Interviewer: The target is a cupin domain-containing protein from Archaea, and the binder is a 78-residue minibinder.

Target sequence: MKIFRYQEATEFEPIAGVRRRMLACGEKAQIVEYFLPKGTIFPLHMHPHEQTGFVERGVLRVSIGGQEYILGAGDGYYIPPNVEHSTTALEDCINVDVFSPPRDEYKDR

Starting binder: HSEEEEEEERLRYILRRWIEAALINEGESISEEEMQELIDELVDMAKERYGDNPVAFLIEDGMEEVFEYVAEKLRERN

Here is the predicted structure of the unmutated complex.
Amino acid sequence: MKIFRYQEATEFEPIAGVRRRMLACGEKAQIVEYFLPKGTIFPLHMHPHEQTGFVERGVLRVSIGGQEYILGAGDGYYIPPNVEHSTTALEDCINVDVFSPPRDEYKDR
Amino acid sequence: HSEEEEEEERLRYILRRWIEAALINEGESISEEEMQELIDELVDMAKERYGDNPVAFLIEDGMEEVFEYVAEKLRERN
Repeated sequence: MKIFRYQEATEFEPIAGVRRRMLACGEKAQIVEYFLPKGTIFPLHMHPHEQTGFVERGVLRVSIGGQEYILGAGDGYYIPPNVEHSTTALEDCINVDVFSPPRDEYKDR
Repeated sequence: HSEEEEEEERLRYILRRWIEAALINEGESISEEEMQELIDELVDMAKERYGDNPVAFLIEDGMEEVFEYVAEKLRERN
């Protein structure tokens, strides 16, 4: 696979309020877009996939490993494997995450 | 003090955070009594599914199930 068109990406709502789109996926890395309306919480969770990302739009409160941060457009983050994290949209937010390895469950939902 | 008791405390803590997020994302609220009932029900479900390792429920698929369970319970109130 080489080109992923945004308008062809399936939008999925894994939990109430959170919208997700897989934007691209390779053998070792996967790019995923999240949209969270203001006030939406993606609660505390963890996974073995390392995650890097950034806020494209809005203001996002993140908790990573028990530390809280307020991030705005352009700010990036790194979440090591199996570190607990959560996010709360303080404004309508778009954030983009890269997972390594790819999350297989995201490839068709 | 037991390892089993500590694991159940962790399970209940995370489940509470998941239920709270689900309620906030739905724009709803419940009583503390209802909260404890939901937590007890989900703990029982985790134990039934995963036996001696109920914290295995604390994966993203489990989180999706909890959100759906809360939404279903909210619909049943009508």

What does the site look like?

Designer: It includes the target's Pro14 to Ala16 loop, a strand from Gly39 to Phe42 and the following loop to Met46, along with Glu84, Arg103 and Tyr106. Every structure and outcome here is computed, and none is measured.

Interviewer: Edits refer to binder residues, each applied to the best design so far. Would p.Asn25His set the binder back?

Designer: Yes, predicted binding worsens sharply. Asn25, in the first helix, hydrogen-bonds to the backbone of the target's Ala16 and Ile41 and touches Thr40. With histidine, no reliable complex emerges. Its bulkier ring probably cannot reproduce the small amide's bonding geometry.

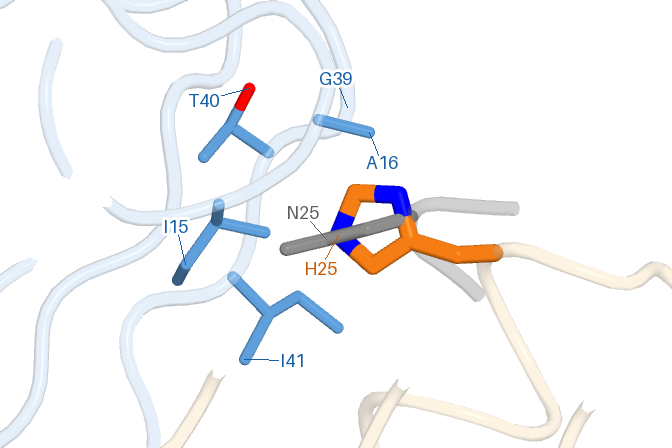
p.Asn25His near the target's Ala16, Thr40 and Ile41, with the old side chain gray, the new one orange and target residues blue. Here and below, any dashes link polar atoms that lie close in one sampled model; the text follows the consensus of the predictions, so the two can differ.

Interviewer: Does p.Phe67His tighten or loosen the modelled complex?

Designer: It loosens it greatly. Phe67, in the third helix, rests against the target's Ile15 and Pro43, while the histidine variant has no convincing placement. A smaller, polar ring seems a poor partner for those nonpolar residues.

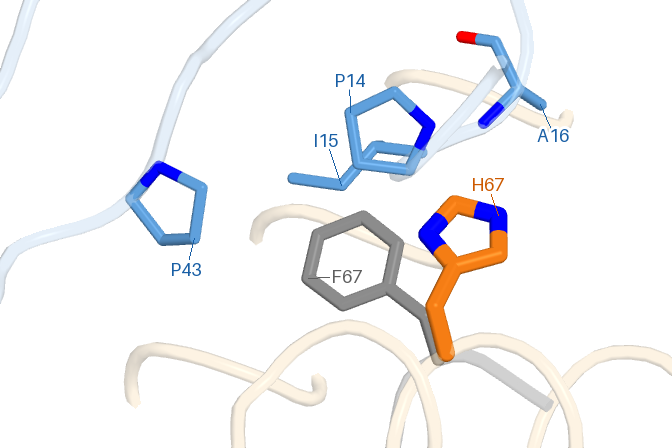
p.Phe67His beside the target's Ile15 and Pro43.

Interviewer: Would p.Ile24Lys be preferred over the best design so far?

Designer: No, it is predicted to bind far worse. Ile24, in the first helix, makes a hydrophobic contact with the target's Ile41. Lysine likely brings an unwelcome charge there, and the binder's position becomes uncertain.

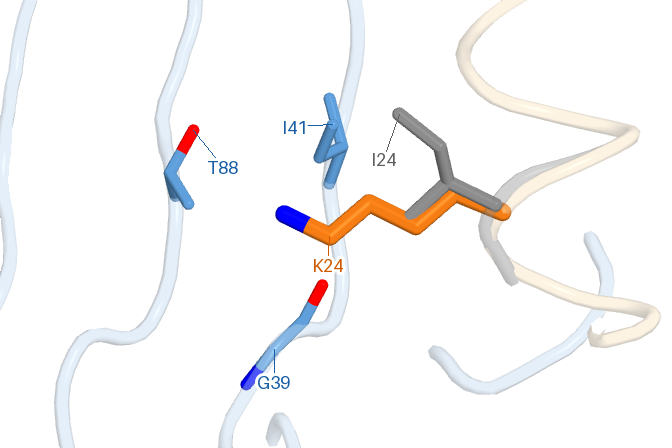
p.Ile24Lys, overlaid on the earlier pose, near the target's Ile41.

Interviewer: Your verdict on p.Trp18Tyr: tighter, looser or the same?

Designer: Much looser, in the model. Trp18, also in the first helix, lies against the target's Pro43 and hydrogen-bonds to the backbone of Leu44. Tyrosine could in principle do both, yet this variant finds no dependable binding mode. The contacts don't explain why.

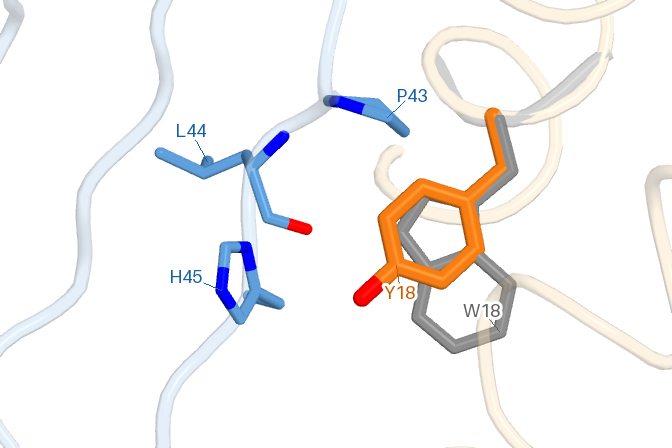
p.Trp18Tyr, overlaid on the earlier pose, by the target's Pro43 and Leu44.

Interviewer: Is p.Trp18Leu likely to gain or lose affinity?

Designer: It is predicted to lose a great deal, with no trustworthy complex. Leucine has neither a ring to lay against the target's Pro43 nor a side-chain donor for Leu44, which plausibly accounts for the loss.

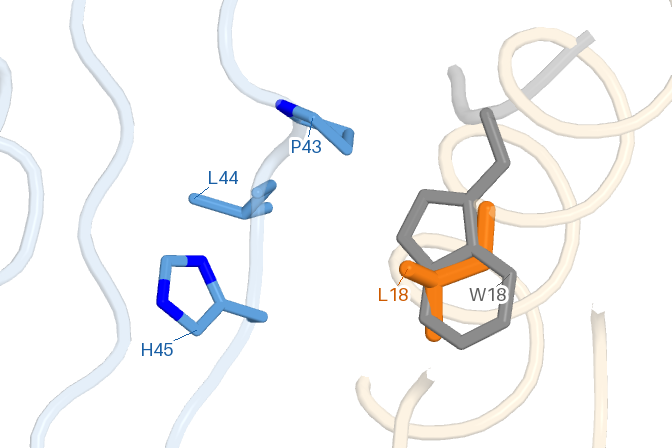
p.Trp18Leu by the target's Pro43, Leu44 and His45.

Interviewer: Is binding preserved with p.Arg17Met + p.Ile59Ser + p.Met63Ile?

Designer: Preserved and improved, by prediction, so all three carry forward. In the first helix, Arg17 only grazes the target's Pro43, whereas Met17 settles against Leu44, a nonpolar match. Loop position 59 makes no lasting contact either way. In the third helix, Met63 touches the target's Ile15, Phe42, Pro43 and His45, and Ile63 keeps only His45 here. The binder's Glu60 also stops resting against the target's Tyr106. Since the edits arrive together, none can take the credit.

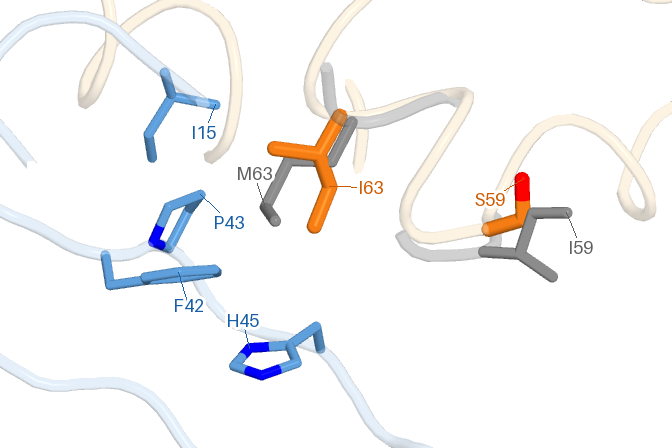
p.Met63Ile + p.Ile59Ser, with the target's Ile15, Phe42, Pro43 and His45.

Interviewer: On this new background, would p.Trp18Tyr be a step backward?

Designer: No, it is a predicted step forward, and it stays. Like tryptophan, tyrosine covers the target's Pro43 and bonds to the Leu44 backbone. The binder's Leu58 gains contact with the target's Leu44, His45 and Glu84, while its Asp61 and Glu64 lose their salt bridges to the target's Arg109. Perhaps the smaller ring lets the binder settle differently. The same edit does badly on the starting design, so its effect depends on the surrounding sequence.

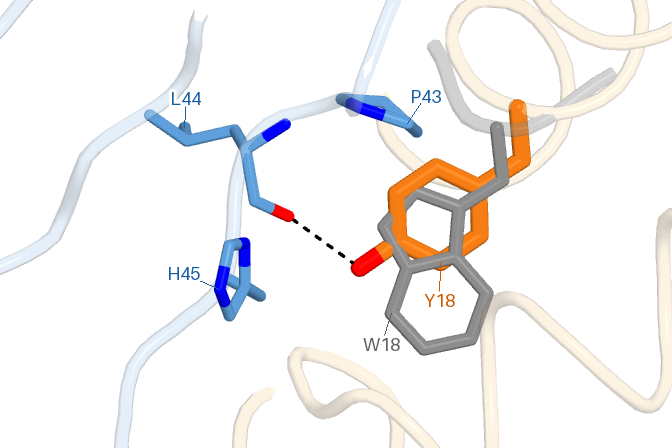
p.Trp18Tyr beside the target's Pro43, Leu44 and His45.

Interviewer: And does p.Phe67His now tighten or loosen the complex?

Designer: It again loosens the modelled complex severely, leaving no credible arrangement. On both backgrounds, the target's Ile15 and Pro43 appear to need phenylalanine's nonpolar face.

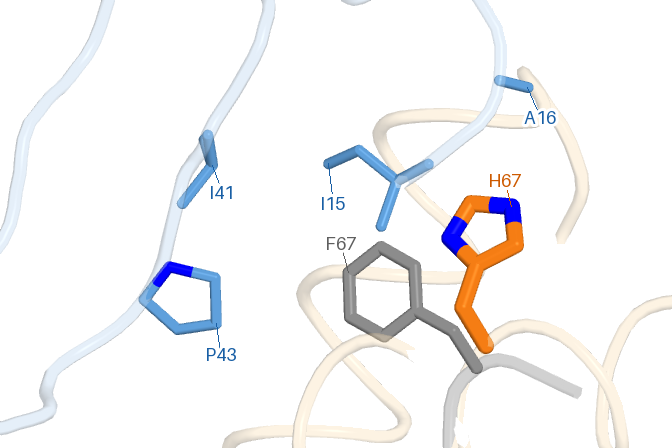
p.Phe67His near the target's Ile15, Ile41 and Pro43.

Interviewer: Would p.Val55Lys be the preferred design?

Designer: Yes, it is predicted to bind better and is kept. Val55, in a binder loop, hardly reaches the target's Met46, but Lys55 lies against it. The benefit probably comes from lysine's long hydrocarbon stem, as no salt bridge appears.

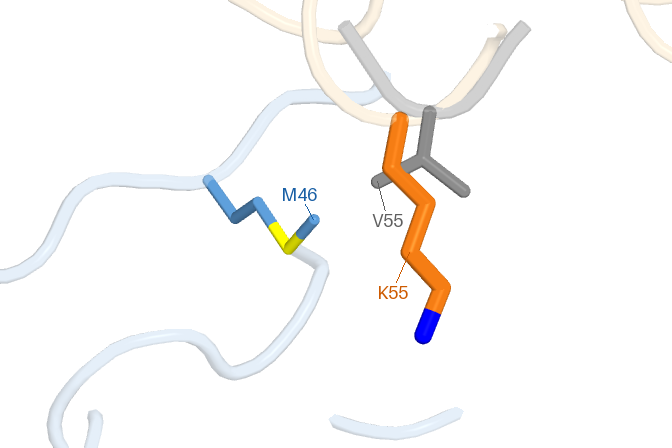
p.Val55Lys next to the target's Met46.

Interviewer: Tighter, looser or the same for p.Asn25Met?

Designer: Far looser in the prediction, with no well-defined complex. Methionine cannot replace the amide's hydrogen bonds to the target's Ala16 and Ile41. Together with the histidine result, this suggests that the position needs both small size and precisely placed polar groups.

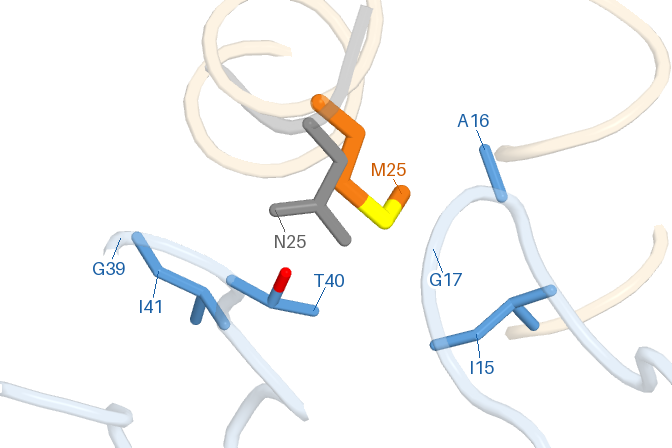
p.Asn25Met, overlaid on the earlier pose, near the target's Ala16, Thr40 and Ile41.

Interviewer: Should p.Glu37Ala gain or lose affinity?

Designer: Likely neither; predicted affinity roughly holds, and Glu37 stays. It sits in the second helix, where neither side chain consistently meets the target.

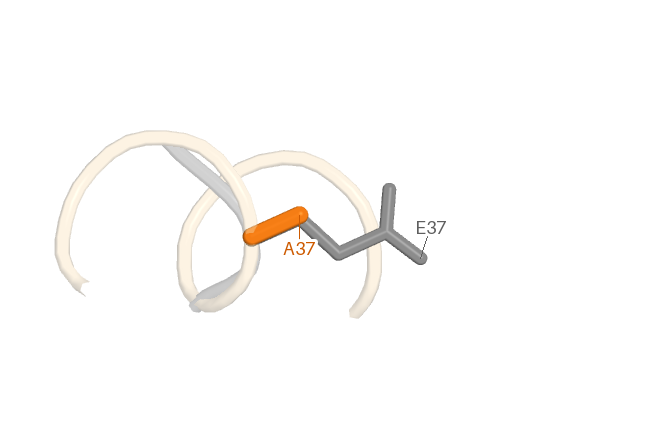
p.Glu37Ala, with no target residue close enough to draw.

Interviewer: Does p.Glu26Gln preserve binding?

Designer: Yes, essentially, according to the model, and the edit is not adopted. Both side chains touch the target's Ala16 from the first helix, so the charge seems to matter little.

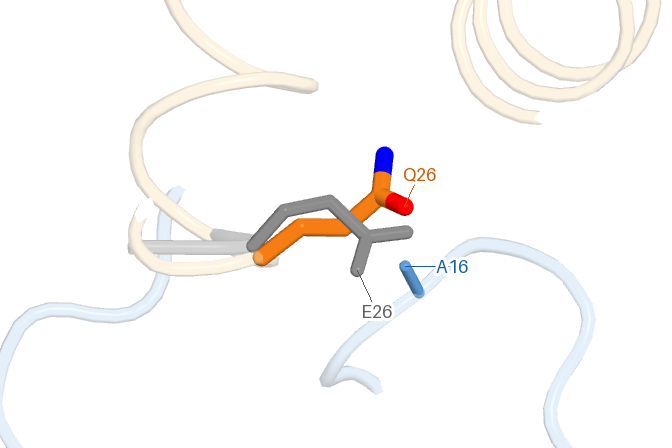
p.Glu26Gln beside the target's Ala16.

Interviewer: Would p.Tyr18Leu be a step backward?

Designer: Yes, a large predicted one, and the binder has no reliable position. As with leucine earlier, the ring against the target's Pro43 and the donor for the Leu44 backbone disappear together, so either could be responsible.

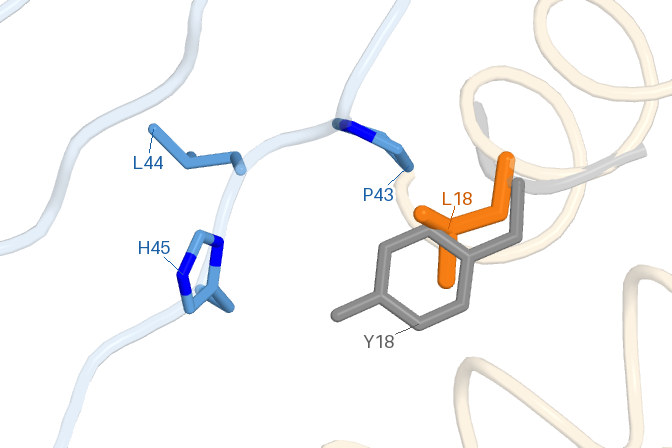
p.Tyr18Leu, overlaid on the earlier pose, by the target's Pro43 and Leu44.

Interviewer: Does p.Tyr18Gln tighten or loosen things?

Designer: It loosens the computed complex considerably, although glutamine still touches the target's Pro43 and bonds to the Leu44 backbone. The binder's Ile14 picks up the target's Leu44 and Glu84, and its Glu60 forms a salt bridge with the target's Arg20. However, the binder's Asn25 no longer nestles against the target's Ala16 and Thr40, and its Lys55 leaves the target's Met46. I infer that the hydrogen bond alone is insufficient, and that an aromatic ring helps seat the binder.

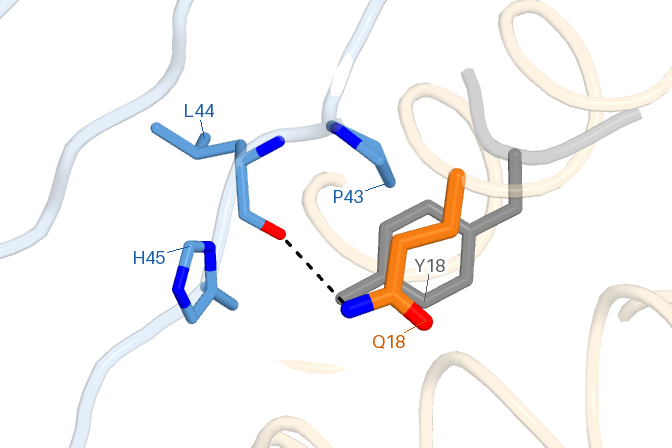
p.Tyr18Gln by the target's Pro43, Leu44 and His45.

Interviewer: Would you prefer p.Ile63Thr to the best design so far?

Designer: No, its predicted binding is much weaker. By this stage Ile63 contacts the target's Ile15, Phe42, Pro43 and His45, while the threonine variant yields no convincing complex. Threonine is also branched, but it is smaller and polar, so it probably fills this largely hydrophobic patch poorly.

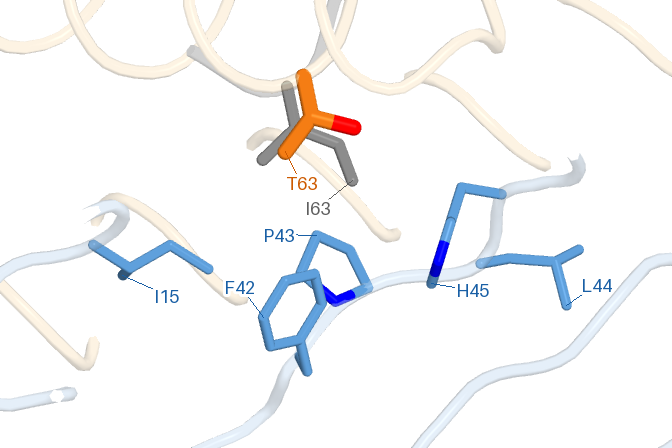
p.Ile63Thr among the target's Ile15, Phe42, Pro43 and His45.

Interviewer: What is the verdict on p.Ile30Val?

Designer: Tighter, as modelled, and it is kept. Position 30 lies in a binder loop, and neither residue has a persistent target contact, so the contacts leave this gain unexplained.

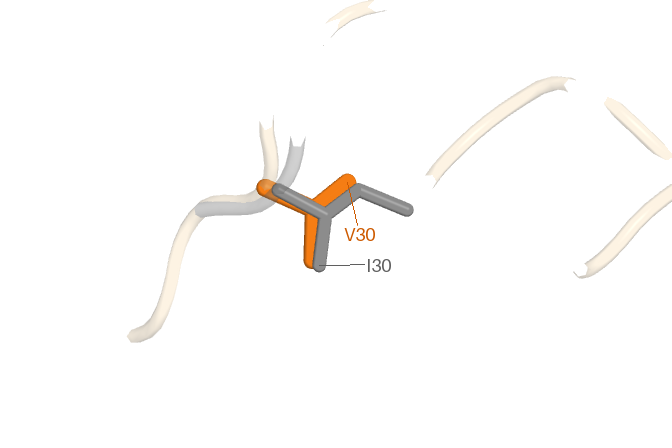
p.Ile30Val, with no target residue near enough to draw.

Interviewer: Which design is best overall?

Designer: The one carrying p.Arg17Met + p.Trp18Tyr + p.Ile30Val + p.Val55Lys + p.Ile59Ser + p.Met63Ile. It is predicted to bind far better than the start, with a confidently modelled interface.

Final binder: HSEEEEEEERLRYILRMYIEAALINEGESVSEEEMQELIDELVDMAKERYGDNPKAFLSEDGIEEVFEYVAEKLRERN

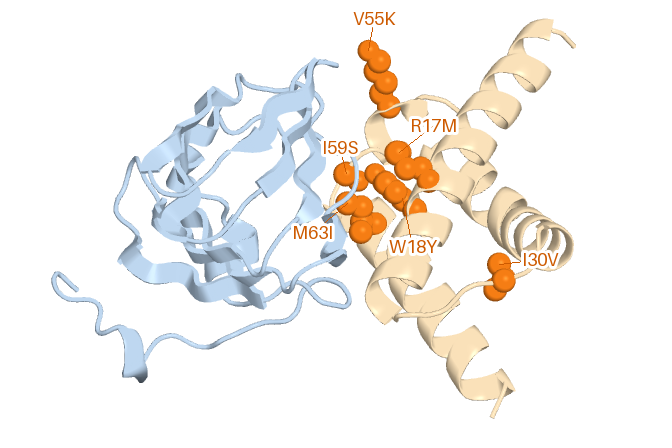
The whole final complex, with the target pale blue, the binder pale orange and side chains that differ from the start as orange spheres.

Interviewer: So what does this target want from a binder?

Designer: The predictions favor nonpolar cover for the target's Ile15 and Ile41 to Leu44, secured by hydrogen bonds to its backbone. On the binder, that means Asn25 bonding to the target's Ala16 and Ile41, and an aromatic donor at 18 for the target's Pro43 and Leu44, with tyrosine preferred only on the edited background. Binder Ile24, Ile63 and Phe67 supply hydrophobic bulk, with Ala21 close against the target's Ile41 and Pro43.

Around these, binder Lys55 reaches the target's Met46. Binder Met17 and Leu58 meet the target's Leu44, and binder Glu60 pairs with the target's Arg103 and Tyr106, though no step isolates their contributions.

The predictions argue against polar or charged replacements at binder positions 24, 63 and 67, larger residues in place of Asn25, and giving up the ring at 18.